# Interface edits in a minibinder against a MarR family regulator

The target is a MarR family transcriptional regulator from Alphaproteobacteria, and the sequence used may represent a single domain. The site is a mostly helical surface with an adjoining loop, rich in arginine and interspersed with acidic and hydrophobic side chains.

Target sequence: MTGPANPAGVPSSSADDAGGAGPDAILRNNIGYDMKRAFNAIQADVNATLQPFGLRMLTYSVLAVIRDNNGLRQSRLAEILLIERPNLVLILDELEGLDLVTRTRAPDDRRAYELTVTLKGRRLCDRAFRAVAEHDNRMARGLGAEERAALHKALRLIESNGRSPDDSGNSGREIPRP

Starting minibinder, 74 residues: MKLTKEEKKERKKEIEEFLDFAFKNNHKAVLKLTAAEAAQESGEGNNEEEIKKLKEAVEFLDDIIDFLAELLEQ

Predicted starting complex, target first:
């Protein structure tokens, strides 16, 4: 049995495994792995933050986008938030059951739904927005204004790079290459 | 003095417009508050009066929203 030994490293910072001394050190060199770990922490905190409102990260996100885009088409909302349509239907059922949103058939296409926030939903979303803003400050503790701005810009750039079609991979089927 | 049916409709429209204004300004105040709190945490330590003022503004706008929402429900 010959596994590569992971030498026990001395912790390199106040967080000990921020630099990659732990059992997952090989992965900590990857931006995507660090982002997943950070997002898992953010998701846990925001869900706890939203629990008193009867909301969670996805239901709050859906509610907030509807509040800001009254009359939004359900299909457009799925595109905006990158939510699978069956999952969005379940979320909308939940929000409608709580009297936070309403769905009506679009007047020019009865297969489509338009979404509006109720007054109850707008008030709840407004209070939750405050709690989420505090959550965001808590999770970003230790980052100054310039660091937070740079982080936002970096994340948006990474997202954009994943959506660039300029390498034309869609033009053809895969070409067998070693 | 009692309002006619048409006067009640116009009053509700005015309340809805004020409510929309209050929601929008509450949103702006919360964003300014969170930015000021972040700046104070990072060592710009003269933000205490601004933070207090913004918290009072958010609370005031919450009270206005609650009042206007109650009027609209009548």
């Amino acid at each position: 049995m010959t596994g590569p030994a992971n030498p026990a490293g001395v912790p390199s910072s106040s967080a000990d495994d921020a630099g990659g001394a732990g059992p997952d050190a090989i992965l900590r060199n990857n931006i995507g792995y660090d982002m997943k770990r950070a997002f898992n922490a953010i998701q846990a905190d925001v869900n706890a933050t939203l629990q008193p409102f009867g909301l969670r990260m996805l239901t709050y996100s859906v509610l907030a986008v509807i509040r800001d885009n009254n009359g939004l088409r359900q299909s457009r909302l799925a595109e905006i938030l990158l939510i699978e349509r069956p999952n969005l239907v379940l979320i909308l059922d939940e929000l409608e059951g709580l009297d936070l949103v309403t769905r009506t058939r679009a007047p020019d296409d009865r297969r489509a739904y338009e979404l509006t926030v109720t007054l109850k939903g707008r008030r709840l979303c407004d209070r939750a927005f405050r709690a989420v803003a505090e959550h965001d400050n808590r999770m970003a503790r230790g980052l100054g204004a310039e660091e937070r701005a740079a982080l936002h810009k970096a994340l948006r750039l990474i997202e954009s790079n994943g959506r660039s079609p300029d390498d034309s991979g869609n033009s053809g089927r895969e070409i067998p290459r070693p | 003095m009692k309002l006619t049916k048409e006067e009640k409709k116009e009053r509700k429209k005015e309340i809805e417009e004020f409510l929309d204004f209050a929601f929008k300004n509450n949103h702006k105040a919360v964003l300014k508050l969170t930015a000021a709190e972040a700046a104070q945490e990072s060592g710009e330590g003269n933000n205490e009066e601004e933070i207090k003022k913004l918290k009072e503004a958010v609370e005031f706008l919450d009270d206005i929203i609650d009042f206007l929402a109650e009027l609209l429900e009548q």

In the starting design, binder helix 1 sets Phe23 against target Leu119, Arg122, Arg123 and Asp126, gathers His27, Val30 and Leu31 around target Phe129, and reaches target Arg141 through Glu41. Helix 2 lies alongside target Leu119, Arg123 and Arg130.

All structures and binding outcomes here are computed predictions, and none is measured. Each variant is built on the running best, initially the starting design, and compared with it.

## A69R

The A69R variant is predicted to bind far worse. Binder Ala69, on helix 2, rests against target Leu119 and Arg123. After the edit the binder cannot be placed reliably, so there are no new contacts to interpret. A positive charge beside target Arg123 is a plausible cause, and the edit is dropped.

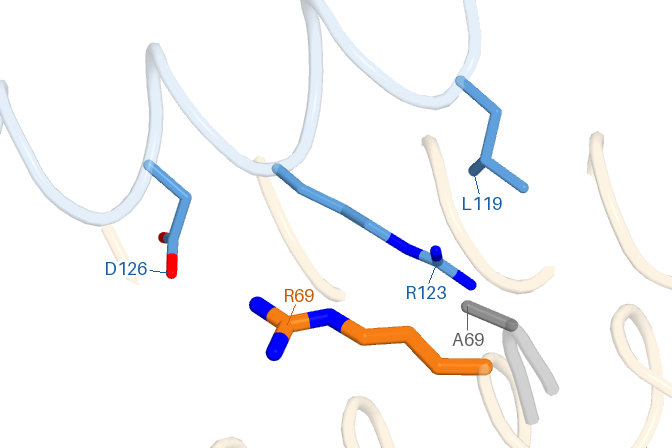
The A69R edit, with the old side chain in gray, the new one in orange, and target Leu119, Arg123 and Asp126 in blue. Only one of the repeated predictions is pictured each time, with dashes for its possible hydrogen bonds; the discussion ignores those that don't recur across predictions.

## D20Q, V30M and D66Q

With D20Q, V30M and D66Q together, the modelled interface deteriorates sharply. Beforehand, binder Asp20 and Asp66 form salt bridges with target Arg122 and Arg123, respectively, while Val30 touches target Phe129 and Arg130. The variant yields no dependable bound arrangement. Neutralizing both acids could account for this, but the longer methionine may also contribute. The starting design stays.

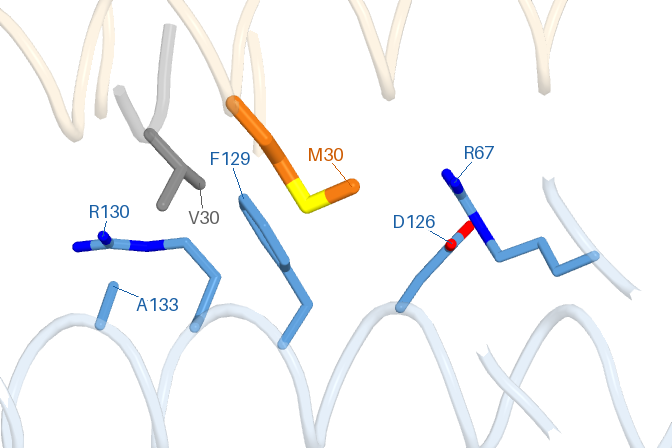
The V30M edit near target Arg67, Asp126, Phe129, Arg130 and Ala133.

## F23I and D62E

Combining F23I and D62E gives a poorer predicted binder. Binder Ile23 still meets target Arg122 and Asp126 but lacks the ring's reach to Leu119 and Arg123. Binder Glu62 keeps the salt bridge to target Arg130 and no longer sits close to the like charge of Asp126. Elsewhere, binder His27 gains a hydrogen bond to target Asp126, and binder Glu44 touches target Gly144. Losing the ring probably outweighs these gains, and neither edit is kept.

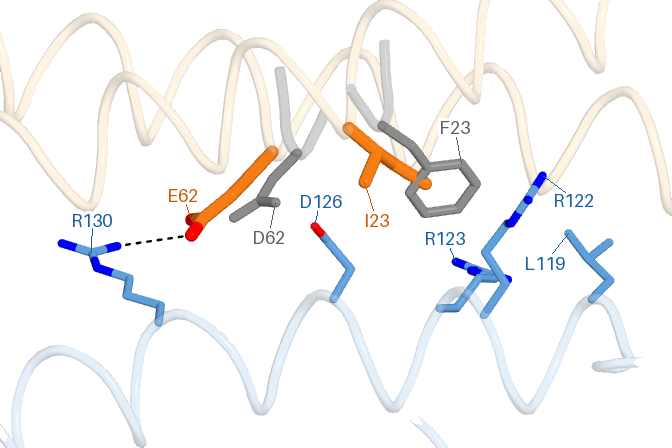
The F23I and D62E edits with target Leu119, Arg122, Arg123, Asp126 and Arg130.

## L31M

The L31M edit leaves predicted binding about the same. Methionine leans on target Phe129 as leucine does, suggesting that either hydrophobic side chain serves here. A hydrogen bond also appears between binder Asn26 and target Asp126, without evident benefit. The running best retains Leu31.

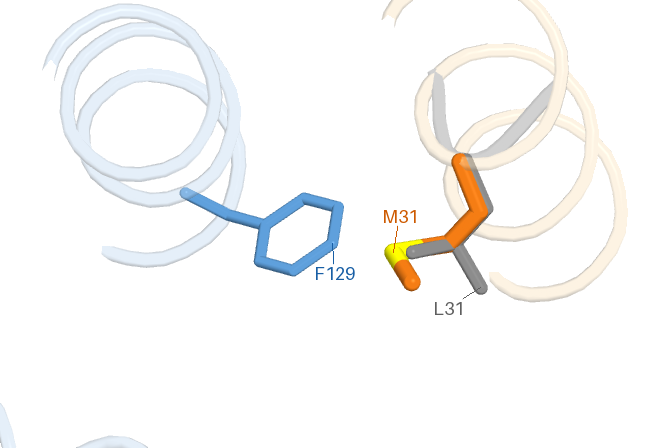
The L31M edit beside target Phe129.

## H27R and T34S

With H27R and T34S, the modelled interface improves. Binder Arg27 preserves the histidine's contact with target Phe129 and adds salt bridges to target Asp68 and Asp126, although it also approaches the positive Arg67. Binder Ser34 gives up the threonine's contact with target Ala133, keeps the backbone hydrogen bond to Asn137 and adds another hydrogen bond to that residue.

Pairing a long, positive side chain with the target's acids is an attractive explanation, but the contributions of the two edits are not separated. Both are carried forward.

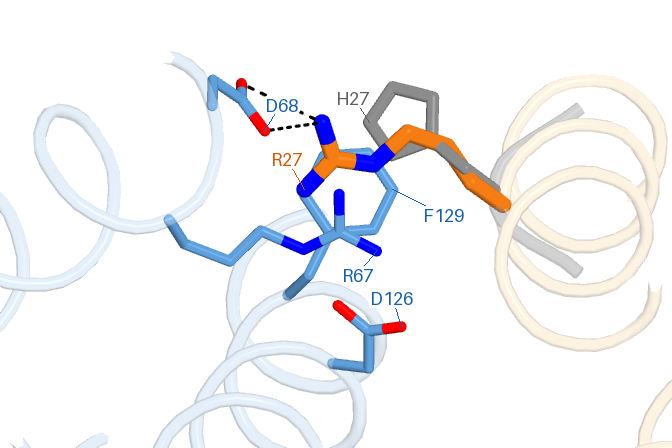
The H27R edit among target Arg67, Asp68, Asp126 and Phe129.

## N26Y

The N26Y variant is predicted to bind better. In the running best, binder Asn26 has no consistent partner on the target, whereas tyrosine lies against target Asp126. Binder Arg27 also settles against Asp126, while on helix 2 Asp62 gains a salt bridge to target Arg127 and Ile65 meets target Arg123. The larger ring probably fills unused space and helps seat both helices. This variant becomes the running best.

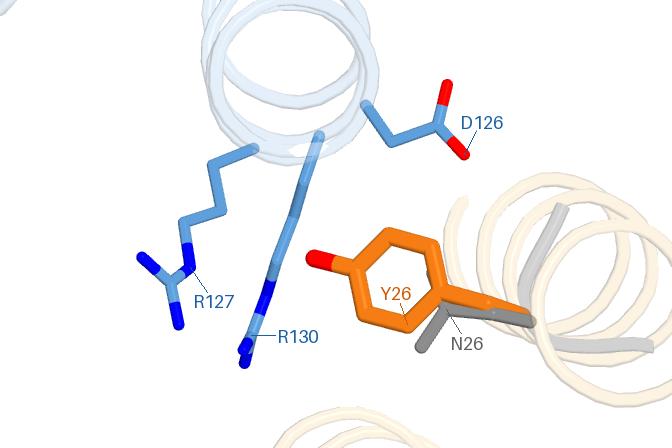
The N26Y edit with target Asp126, Arg127 and Arg130.

## L19F and S34Q

Introducing L19F and S34Q produces a much poorer predicted binder. Binder Phe19 keeps the leucine's contact with target Leu119 and extends to Arg122. Binder Gln34 retains only the backbone hydrogen bond to target Asn137, but touches Ala133 and hydrogen bonds to its backbone and to Asp136.

Meanwhile, binder Phe23 leaves target Leu119 and Arg123 for Arg67, and binder Arg27 no longer rests on target Asp126. The added bulk may disturb central packing that matters more than the new contacts. Both edits are discarded.

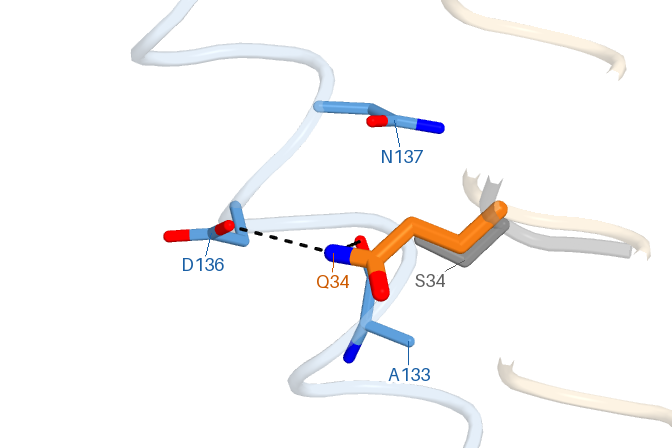
The S34Q edit next to target Ala133, Asp136 and Asn137.

## E59H, D62E and I65V

The modelled interface deteriorates with E59H, D62E and I65V, all on helix 2. Binder His59 loses the glutamate's salt bridge to target Arg130, although binder Glu62 now pairs with Arg130 as well as Arg127. Binder Val65 only grazes target Arg123, where isoleucine makes firm contact. The longer acid apparently cannot offset these losses, and the running best is unchanged.

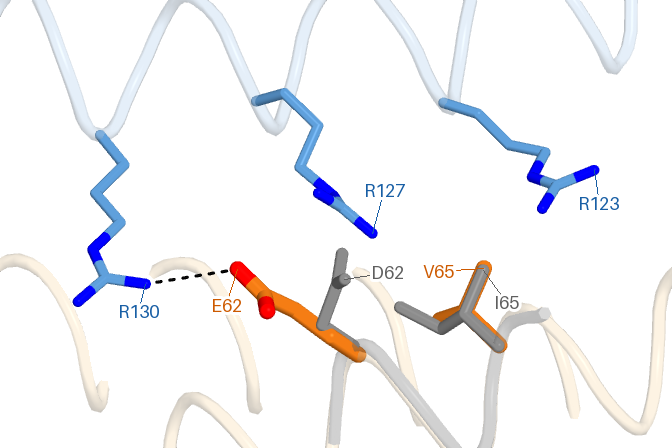
The D62E and I65V edits with target Arg123, Arg127 and Arg130.

## F23R

On its own, F23R makes a far poorer predicted binder. Binder Arg23 forms a salt bridge with target Asp126, but abandons Leu119 and Arg123 of the target and brings its charge close to Arg122. The salt bridge from binder Asp20 to target Arg122 disappears, as does the packing of binder Arg27 against target Asp126. A new charge pair seems a poor substitute for the phenyl ring's broad nonpolar contact, and Phe23 stays.

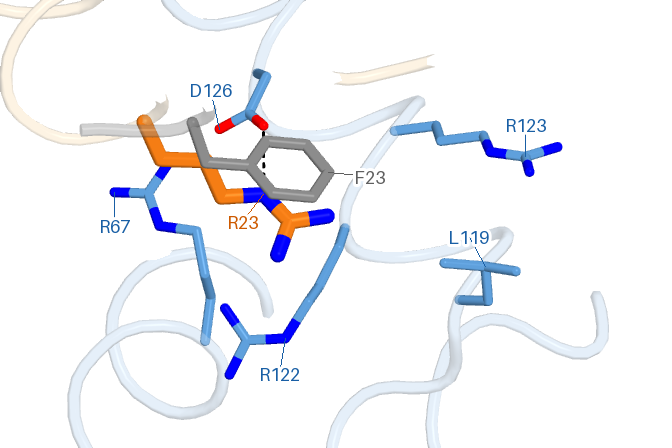
The F23R edit amid target Arg67, Leu119, Arg122, Arg123 and Asp126.

## D20K and Y26E

The variant carrying D20K and Y26E is predicted to bind much worse. Binder Lys20 loses the salt bridge to target Arg122 and finds no stable replacement. Binder Glu26 puts a negative charge beside target Asp126 in place of the ring, and binder Arg27 and Ile65 lose their packing against target Asp126 and Arg123, respectively. Each edit introduces a charge matching that of the old partner, so either could be responsible. Neither is retained.

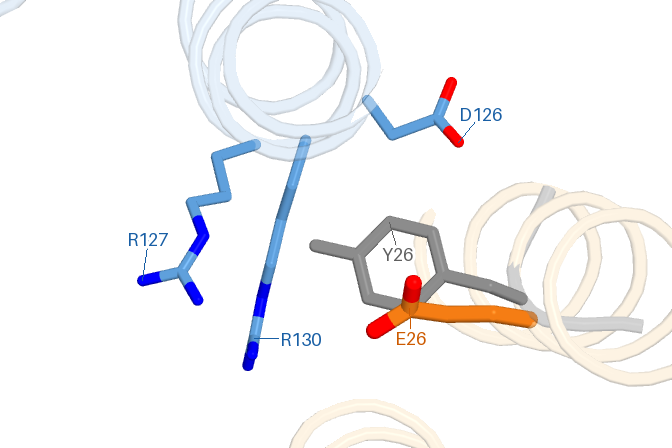
The Y26E edit near target Asp126, Arg127 and Arg130.

## D20E

With D20E, the modelled interface is essentially unchanged. Glutamate forms the same salt bridge to target Arg122 as aspartate, which suggests that charge matters more here than exact length. The running best keeps Asp20.

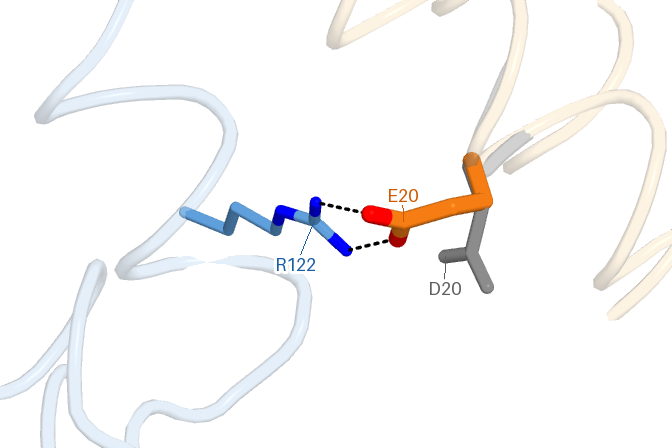
The D20E edit beside target Arg122.

## F23Y

After the F23Y edit, the modelled interface deteriorates greatly. Binder Tyr23 touches target Arg67 and Asp126, giving up Leu119, Arg122 and Arg123. Binder Arg27 also stops resting on target Asp126, and new contacts from binder Leu19 and Leu72 do not compensate. Tyrosine differs only by a hydroxyl, which presumably does not fit where the phenyl ring sits and redirects the side chain. The edit is dropped.

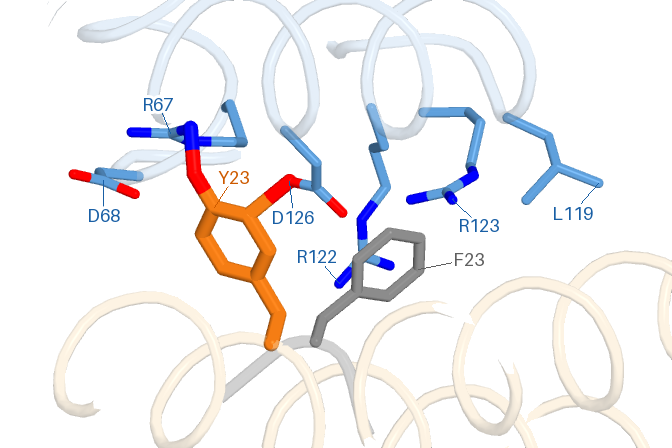
The F23Y edit with target Arg67, Asp68, Leu119, Arg122, Arg123 and Asp126.

## D20R, F23L and E41T

Together, D20R, F23L and E41T give a variant predicted to bind far worse. Binder Arg20 faces target Arg122 with a like charge instead of a salt bridge, and binder Leu23 reaches only target Arg122 and Asp126. Binder Thr41 lets go of the target loop, where glutamate touches Arg141 and hydrogen bonds to the Gly142 backbone. All three changes plausibly contribute, and none is carried forward.

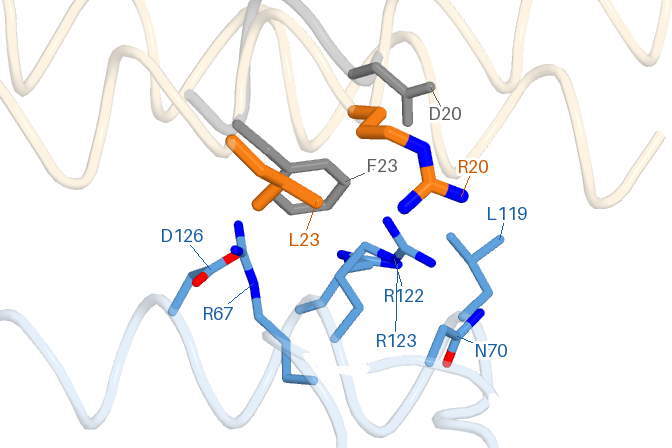
The F23L and D20R edits with nearby target residues, including Leu119, Arg122, Arg123 and Asp126.

## D20V and E41V

A much poorer predicted binder results from D20V and E41V. Binder Val20 makes no lasting contact in place of the salt bridge to target Arg122. Binder Val41 still touches target Arg141 but cannot hydrogen bond to the Gly142 backbone. Removing acids that face arginines is the likely cost, though the share of each is unknown. The running best stands.

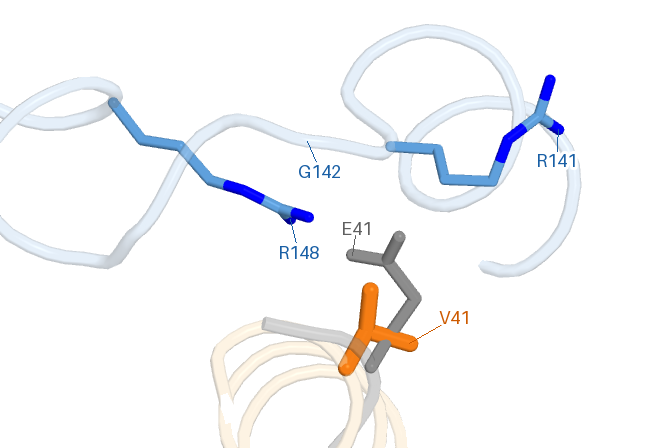
The E41V edit near target Arg141, Gly142 and Arg148.

## V58L, A69M and L72H

The combination of V58L, A69M and L72H is a better predicted binder. Binder Leu58 contacts target Arg130 as valine does. In the running best, Ala69 and Leu72 only brush the target, whereas Met69 lies against target Leu119 and Arg123, and His72 against Leu119. Binder Asp62 trades its salt bridge to target Arg127 for a backbone hydrogen bond to Arg123, and binder Phe23 loses contact with target Asp126.

Fuller coverage of target Leu119 may explain the gain, although no edit is isolated. Position 69 evidently accepts a long side chain, which points to charge as the difficulty with A69R. All three edits enter the running best.

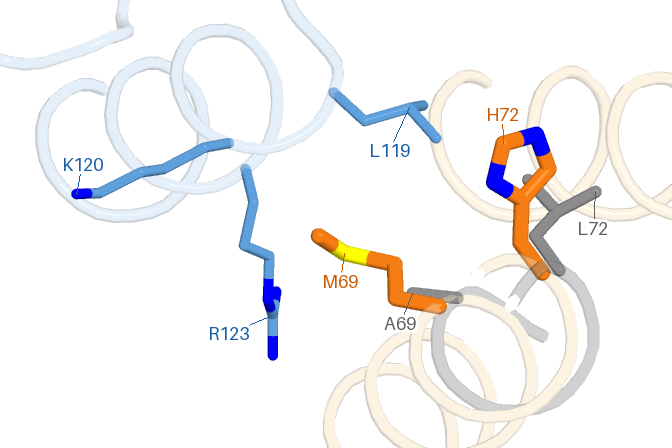
The A69M and L72H edits with target Leu119, Lys120 and Arg123.

## V30L

The V30L variant is predicted to bind worse. Binder Leu30 keeps the valine's contacts with target Phe129 and Arg130 and extends to Asp126. However, binder Arg27 loses its packing against target Asp126 and Phe129, binder Ser34 loses its backbone hydrogen bond to target Asn137, and binder Glu37 nears the like charge of target Glu134. Leucine may crowd its neighbor and shift helix 1. Val30 is retained.

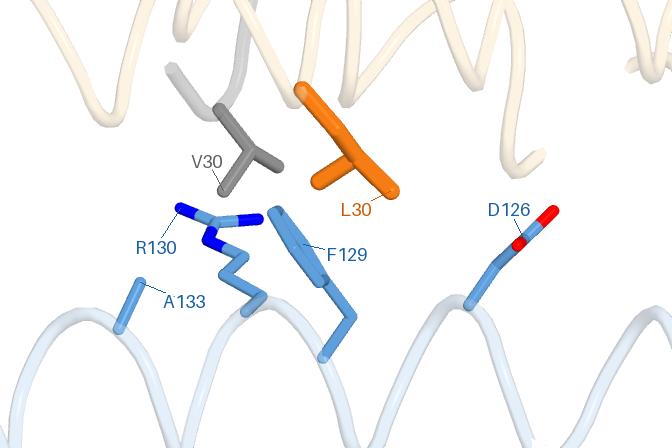
The V30L edit among target Asp126, Phe129, Arg130 and Ala133.

## Y26N and R27H

When Y26N and R27H restore two starting residues, the modelled interface deteriorates. Binder Asn26 hydrogen bonds to target Asp126 in place of the ring contact. Binder His27 still touches target Arg67 and Phe129 and hydrogen bonds to Arg67, but the salt bridges to Asp68 and Asp126 are gone. The hydrogen bonds appear to be worth less than the interactions they replace, so the binder keeps Tyr26 and Arg27.

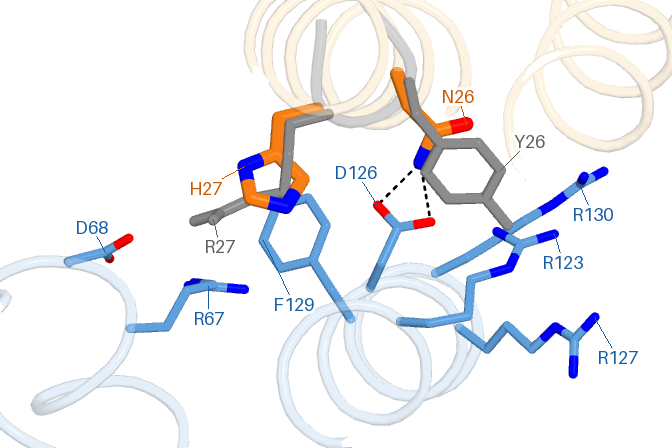
The R27H and Y26N edits with surrounding target residues, including Arg67, Asp68, Asp126 and Phe129.

## The resulting design

The best design overall is the V58L, A69M and L72H variant, which also carries N26Y, H27R and T34S. It is predicted to bind far better than the starting design, and its interface is modelled with confidence.

Final sequence: MKLTKEEKKERKKEIEEFLDFAFKNYRKAVLKLSAAEAAQESGEGNNEEEIKKLKEALEFLDDIIDFLMELHEQ

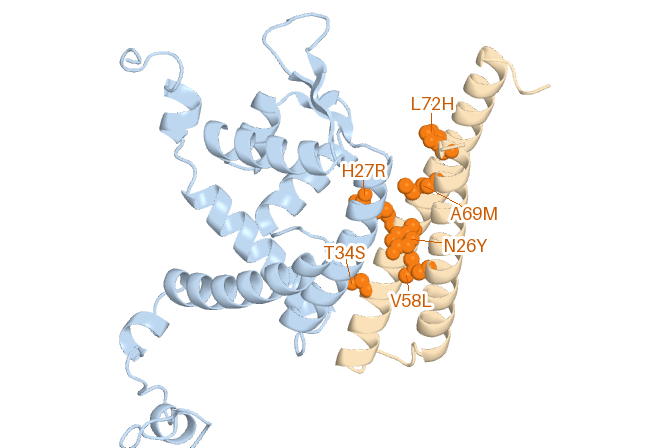
The whole final complex, with the target in pale blue, the binder in pale orange and side chains that differ from the start as orange spheres.

## What the predictions favor against this target

On binder helix 1, the predictions favor phenylalanine at position 23, lying against target Leu119, Arg122 and Arg123. Tyrosine and arginine are each very costly there, and the variants containing isoleucine or leucine also fall behind. Nearby, the preferred pattern is tyrosine at 26 against target Asp126, and arginine at 27 pairing with target Asp68 and Asp126. Target Phe129 is well served by a compact valine at binder position 30 and either leucine or methionine at 31.

The favored designs also meet the target's arginines with acids: aspartate or glutamate at binder position 20 for Arg122, glutamate at 41 for the Arg141 loop, and aspartate at 62 and 66 for Arg123. They keep a small polar residue at 34 beside target Asn137, and cover target Leu119 and Arg123 with binder Ile65, Met69 and His72. These preferences rest mostly on combined edits, so each is less certain individually.

The predictions argue against positive charge at binder positions 20, 23 and 69, negative charge at 26, and extra bulk at 30 or at 19 and 34 together. New contacts are not enough in these models when they displace binder Phe23 or Arg27 from the target surface.